# Tuning a minibinder against a bacterial ribonucleotide reductase

A phenylalanine on a loop stood out at this site on bacterial ribonucleoside-diphosphate reductase, the enzyme that makes the building blocks of DNA. Beside it lay helices rich in leucine and alanine, which a 63-residue minibinder covered with three strands and adjoining loops.

Target sequence: MSGPRELPPTRPAITHRFQVAGHKGYITVGLYEDGSPGEIFITMAKEGSTLPGLMDALAATASLALQHGTPLYALCRRLAYMHFEPSGPTDNPEIPYAHSVVDYVFRWLALRFLPEDERAAIGVAGGTKDSPSCPTCGSPLLRRNGHASCPRCGEEAVGQG

Starting binder: EDNLRVYEAKRPDGSKVVILAVEIGSKIRAFTMIQDANGKLSKPIPEFIEDSDDFEKFLKERL

In silico complex, binder last:
Amino acid sequence: MSGPRELPPTRPAITHRFQVAGHKGYITVGLYEDGSPGEIFITMAKEGSTLPGLMDALAATASLALQHGTPLYALCRRLAYMHFEPSGPTDNPEIPYAHSVVDYVFRWLALRFLPEDERAAIGVAGGTKDSPSCPTCGSPLLRRNGHASCPRCGEEAVGQG
Amino acid sequence: EDNLRVYEAKRPDGSKVVILAVEIGSKIRAFTMIQDANGKLSKPIPEFIEDSDDFEKFLKERL
Repeated sequence: MSGPRELPPTRPAITHRFQVAGHKGYITVGLYEDGSPGEIFITMAKEGSTLPGLMDALAATASLALQHGTPLYALCRRLAYMHFEPSGPTDNPEIPYAHSVVDYVFRWLALRFLPEDERAAIGVAGGTKDSPSCPTCGSPLLRRNGHASCPRCGEEAVGQG
Repeated sequence: EDNLRVYEAKRPDGSKVVILAVEIGSKIRAFTMIQDANGKLSKPIPEFIEDSDDFEKFLKERL
């Protein structure tokens, strides 16, 4: 009955060059006719390491999820702020530090494709790297009325004390 | 509700394991990332799992 939502043979795409901790790469996003993302490619420039193969496989998995109905928000909520090496400074002022290449990619996608309320829910709307993180999963915490909670796992943060 | 699950574990040897799994009907397509304690990445291994019982065993073997 339901199969994947196929992308057209000819489709528009957006390509973005990035650098995380000196590791250069490109994000390419293939778009459905309505402008929504349907596939992601992550191409890393460094040969002879495992990172390019990992990013290819991650992108393929994310594309499969999108094509089978996972909204981009769900991907970004799960994958933004993931801590994985390499991590470090970037050349994008909207994402000045990335906790991983994965973190960079999905924060960039959130900034580019998600509406403001979804960006705020993930914690990417302001571009601040000093946002507090969930102690369980590393996701940025959301603050409401002096209360901080994790949008990924629902856990409430307590301060040190 | 979505069909993506992310599993994370830090093993006793200091390695970090992250599994991304996409549920398609009763089948699961999974991808495992492993980074050892020295930061070295293993080759990715894509996995095709036939049902949820097999997936539970897959997780136990890797997490």

All structures and binding effects described here were predicted by computer, not measured. A script chose the mutations, and each variant was built on and compared with the reference, the best design up to that point.

## 1. D2Q

Binder D2, in the opening loop, touched target T70 and A74 and formed a salt bridge with target R78. The predicted effect of D2Q on binding was strongly unfavorable. No reliable complex emerged, possibly because neutral glutamine could not replace the charge pairing.

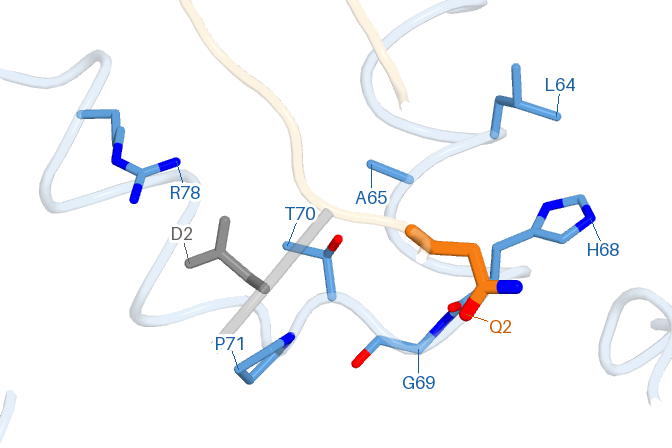
D2Q overlaid on the reference pose near target T70 and R78, with the old side chain gray, the new one orange and target residues blue. Each close-up shows one of several predicted models, with close polar atoms joined by dashes; the text follows the consensus of the predictions, so the two can differ.

## 2. E8S and F31H

Binder E8, on the first strand, paired with target R152, while binder F31, on the third, lay against target L54, A57 and L58. With E8S and F31H, predicted affinity fell steeply. The binder's placement became uncertain. Polar histidine may have suited that nonpolar patch poorly, but the two mutations could not be separated.

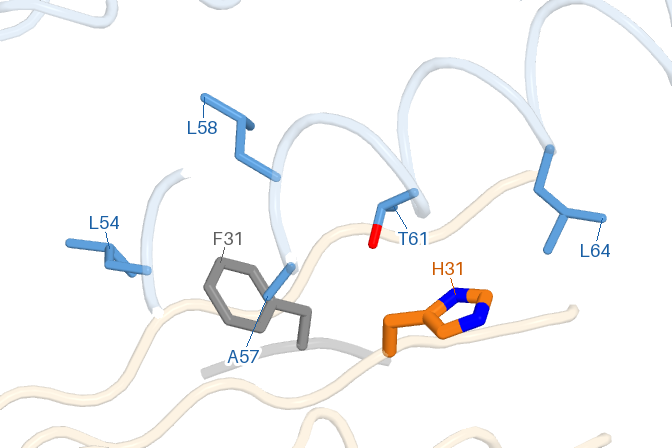
F31H beside target L54, A57 and L58.

## 3. L41I

Binder L41, in a loop, touched target L51, L54 and F84 and made a backbone hydrogen bond to target T50. Introducing L41I gave a large predicted improvement in binding, and this variant became the reference.

Isoleucine kept those interactions and also rested against T50. Elsewhere, binder L4, F31 and M33 reached target A74, T61 and L58 respectively, while binder V18 lost target F84 and binder L20 lost target L79. Branching nearer the backbone may have seated the loop better and shifted the sheet.

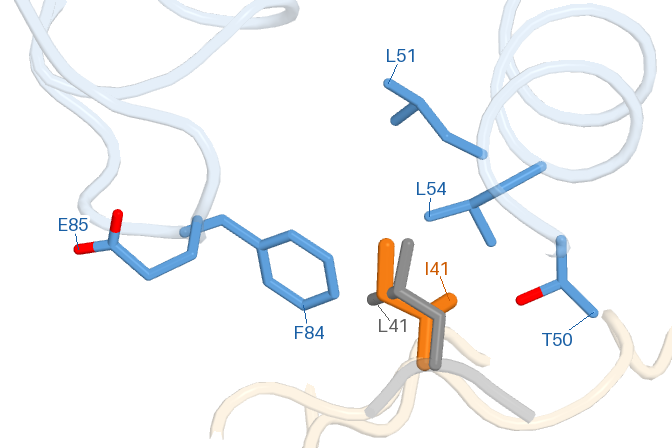
L41I among target T50, L51, L54 and F84.

## 4. M33S

Binder M33, on the third strand, nestled against target L54, L58 and F84. M33S was computed to bind far more weakly. It yielded no dependable structure of the complex; small, polar serine probably left this hydrophobic hollow unfilled.

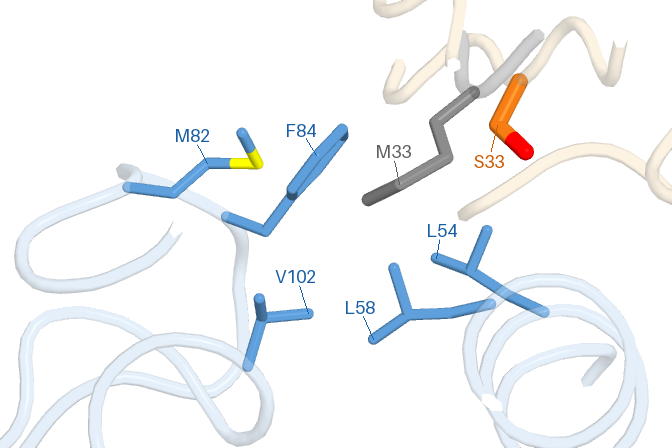
M33S facing target L54, L58 and F84.

## 5. E8D and K16M

Binder E8 formed its salt bridge with target R152, and binder K16, on the second strand, hydrogen-bonded to the backbone of target H83. Together, E8D and K16M had an unfavorable predicted effect.

The shorter aspartate found no lasting partner, and methionine, lacking a side-chain hydrogen-bond donor, only grazed H83. Either loss could have mattered.

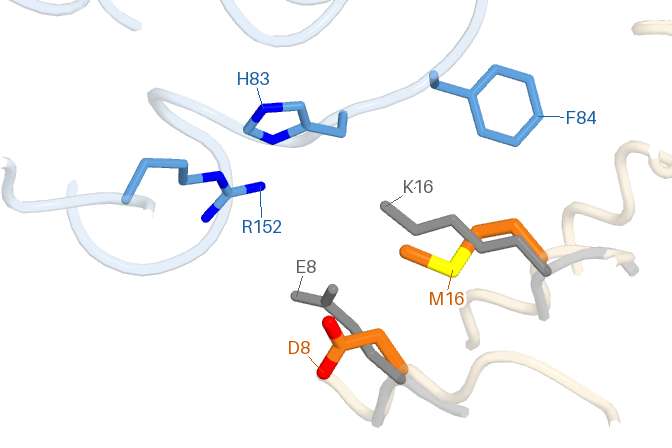
K16M and E8D with target H83, F84 and R152.

## 6. E1D and L4F

Binder E1 had no consistent contact, whereas binder L4, on the first strand, touched target T70, A74, L75 and R78. Through E1D and L4F, predicted affinity rose, and both were carried into the new reference.

D1 stayed unengaged. F4 traded A74 for target L79 and made a backbone hydrogen bond to R78, while binder L20 gained target L58 and L79. The ring plausibly filled the space between helices better, although neither mutation was tested alone.

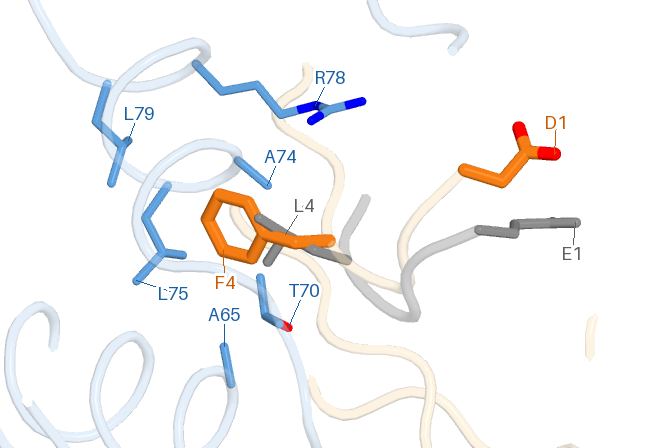
L4F and E1D, with target T70, L75, R78 and L79.

## 7. L20E and P44Q

Binder L20, on the second strand, contacted target L58, T61 and L79, and binder P44, in a loop, lay against target L54 and A57. Introducing L20E and P44Q brought a steep decline in predicted binding. The model could not settle on a complex. Burying a charge among leucines was probably costly, though losing the rigid proline may also have contributed.

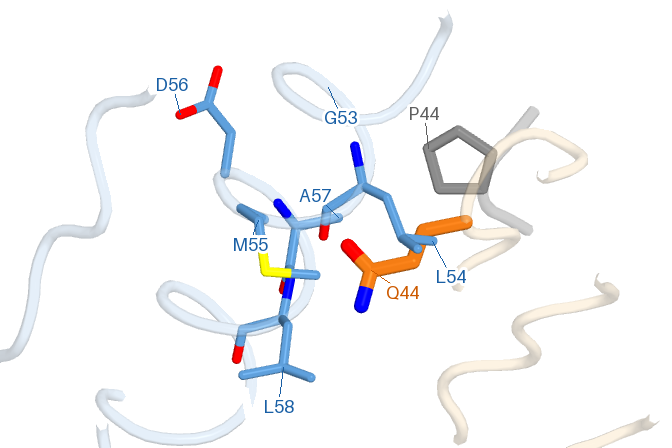
P44Q overlaid on the reference pose near target L54 and A57.

## 8. V22N and I34A

Binder V22, on the second strand, met target A65, while binder I34, on the third, only brushed target F84. The calculation for V22N with I34A gave much weaker binding. No trustworthy arrangement was found. Asparagine put a polar group against a nonpolar surface, and alanine may have weakened the binder's own fold.

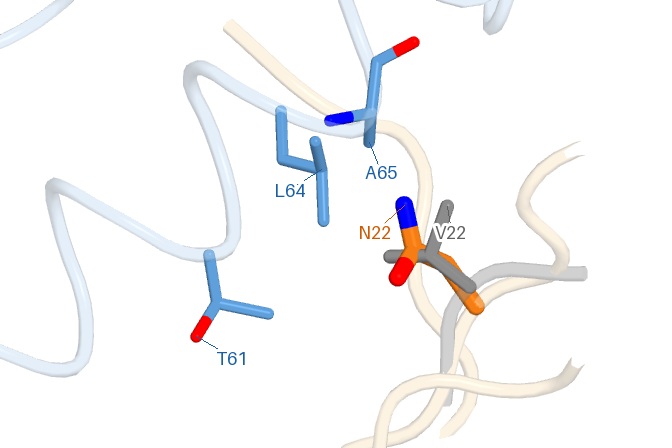
V22N overlaid on the reference pose near target T61, L64 and A65.

## 9. R5S and E8M

On the binder's first strand, R5 sat close to the similarly charged target R78, and E8 paired with target R152. The predicted effect of R5S with E8M was unfavorable.

Serine made only a glancing contact with R78, methionine lay against R152 without a salt bridge, and binder D2 lost target A74. Any relief from charge repulsion was apparently outweighed.

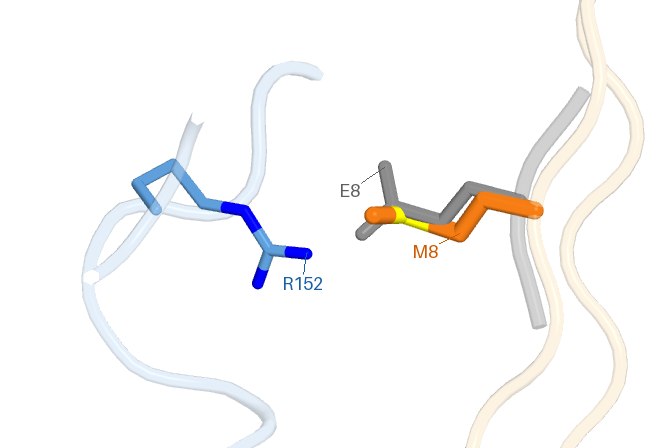
E8M beside target R152.

## 10. F31L

Binder F31 spanned target L54, A57, L58 and T61. With F31L, predicted affinity rose sharply, making this variant the reference.

Leucine touched only A57 and L58, so added contacts did not explain the gain. A smaller, still hydrophobic side chain may have let the sheet sit against the helix with less strain.

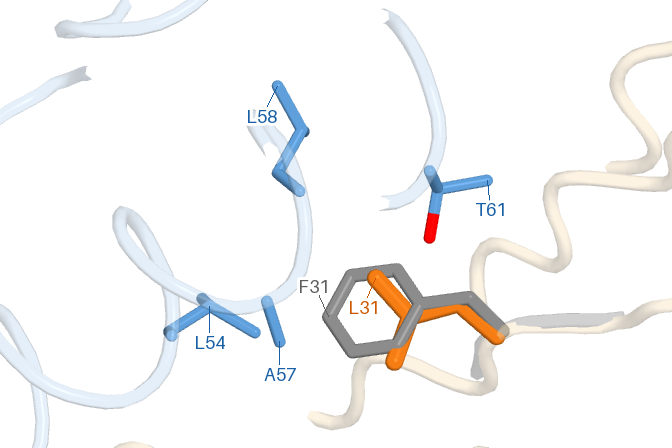
F31L against target L54, A57, L58 and T61.

## 11. F4W

Binder F4 touched target T70, L75, R78 and L79, with a backbone hydrogen bond to R78. Introducing F4W led to a decline in predicted binding.

Tryptophan also reached target A65 and A74, but the backbone bond to R78 now came from binder V6. Binder D2 lost both target A74 and its salt bridge with R78. The bulkier ring seemed to gain surface by displacing its neighbors.

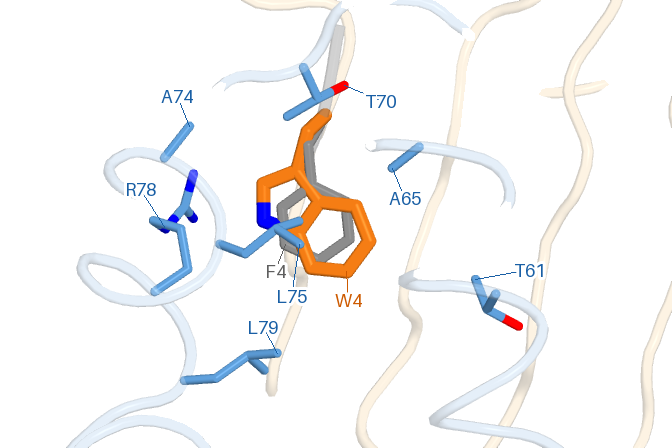
F4W among target A65, T70, A74, L75, R78 and L79.

## 12. M33F

Binder M33 still lay against target L54, L58 and F84. Computed binding for M33F was essentially unaltered, and the reference kept methionine.

Phenylalanine met the same partners, while binder V6 gained target L79 and binder I41 stopped resting against target T50. Given the serine result, hydrophobic bulk appeared to matter more here than exact shape.

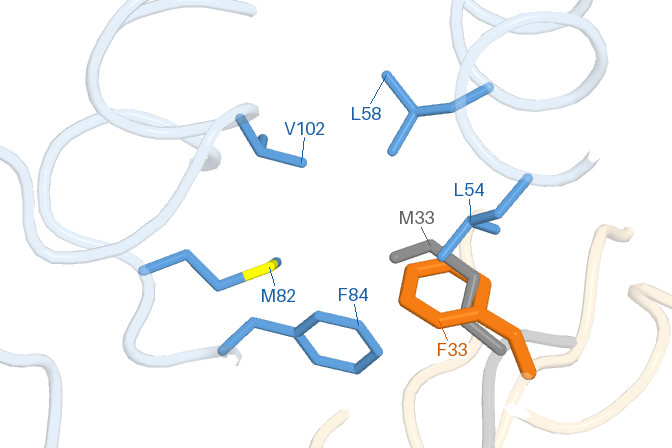
M33F facing target L54, L58 and F84.

## 13. E8M

In the current reference, binder E8 no longer held a persistent target contact. The predicted effect of E8M alone was about nil, and it was not adopted.

Methionine was equally unengaged. This hinted that R5S caused the decline in variant 9, but E8 still had its salt bridge then, so the comparison was imperfect.

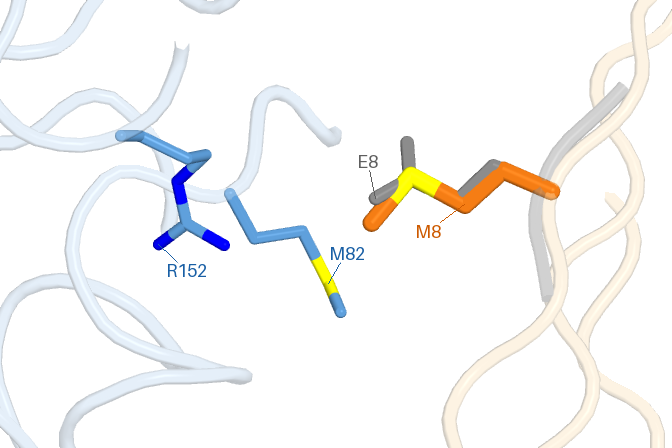
E8M with target M82 and R152.

## 14. K43R

Binder K43, in a loop, just skimmed target T50. With K43R, predicted affinity held roughly steady, and lysine stayed. Arginine found no regular partner, as might be expected when one positive residue replaces another at the rim.

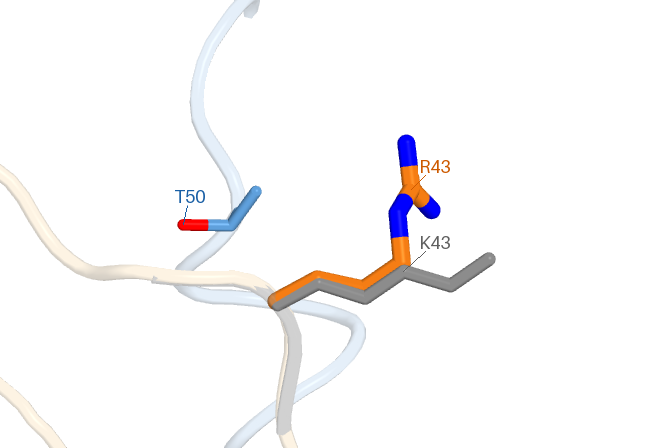
K43R near target T50.

## 15. L31N

Binder L31 rested on target A57 and L58. Introducing L31N caused a large drop in predicted binding.

Asparagine hydrogen-bonded to target T61 but gave up the nonpolar contacts, and binder M33 lost target F84. Binder F4, V22 and P44 gained target A65, L64 and G53 respectively. These gains probably could not repay the cost of burying an amide.

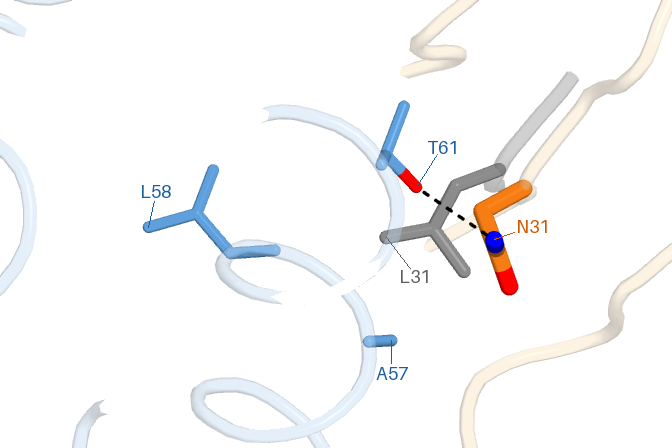
L31N beside target A57, L58 and T61.

## 16. V22R

Binder V22 sat against target A65. V22R was computed to bind far more weakly. The complex could not be modelled with confidence, probably because a long, charged side chain fitted poorly against this small nonpolar spot.

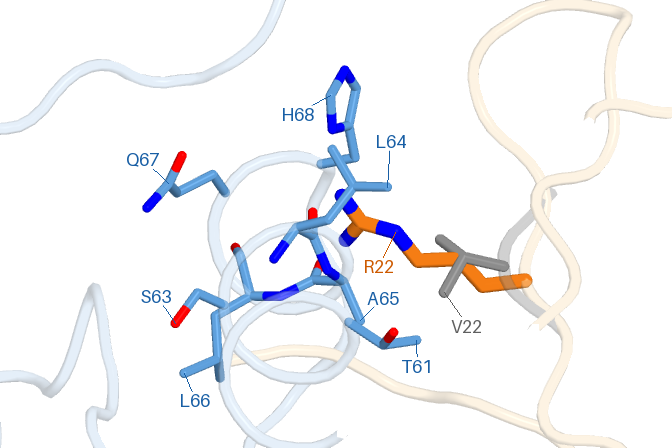
V22R overlaid on the reference pose near target L64, A65 and H68.

## What the predictions favored

The best design was variant 10, carrying E1D, L4F, F31L and L41I. It was predicted to bind far better than the starting binder, with a confidently modelled interface.

Final binder: DDNFRVYEAKRPDGSKVVILAVEIGSKIRALTMIQDANGKISKPIPEFIEDSDDFEKFLKERL

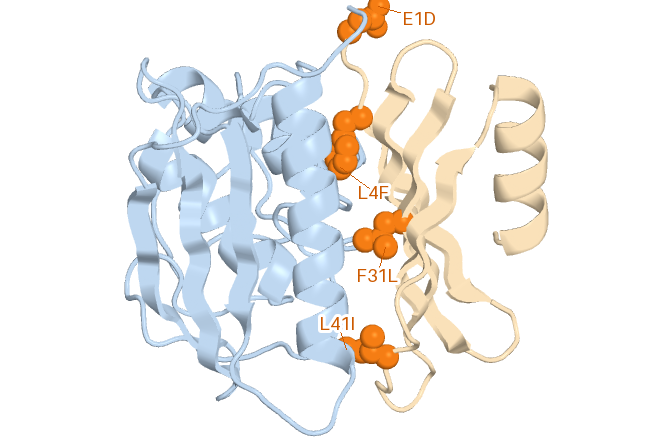
The final complex, with the target pale blue, the binder pale orange and side chains differing from the start as orange spheres.

Above all, the predictions favored well-fitted hydrophobic side chains over target L54, A57, L58 and F84: isoleucine at binder position 41, leucine at 31, and methionine or phenylalanine at 33. Beside target L75 and L79, binder position 4 did best with phenylalanine, introduced alongside E1D, while tryptophan appeared too large. Keeping binder L20 and V22 nonpolar was also favored, although L20 changed only in a pair.

At the edge, the predictions favored an acidic binder residue 2 facing target R78 and, less certainly, retaining binder R5 and K16. Binder positions 8 and 43 tolerated the single mutations tried in the final design. The changes to avoid were polar or charged side chains on the hydrophobic face, and extra bulk that added contacts while disturbing those nearby.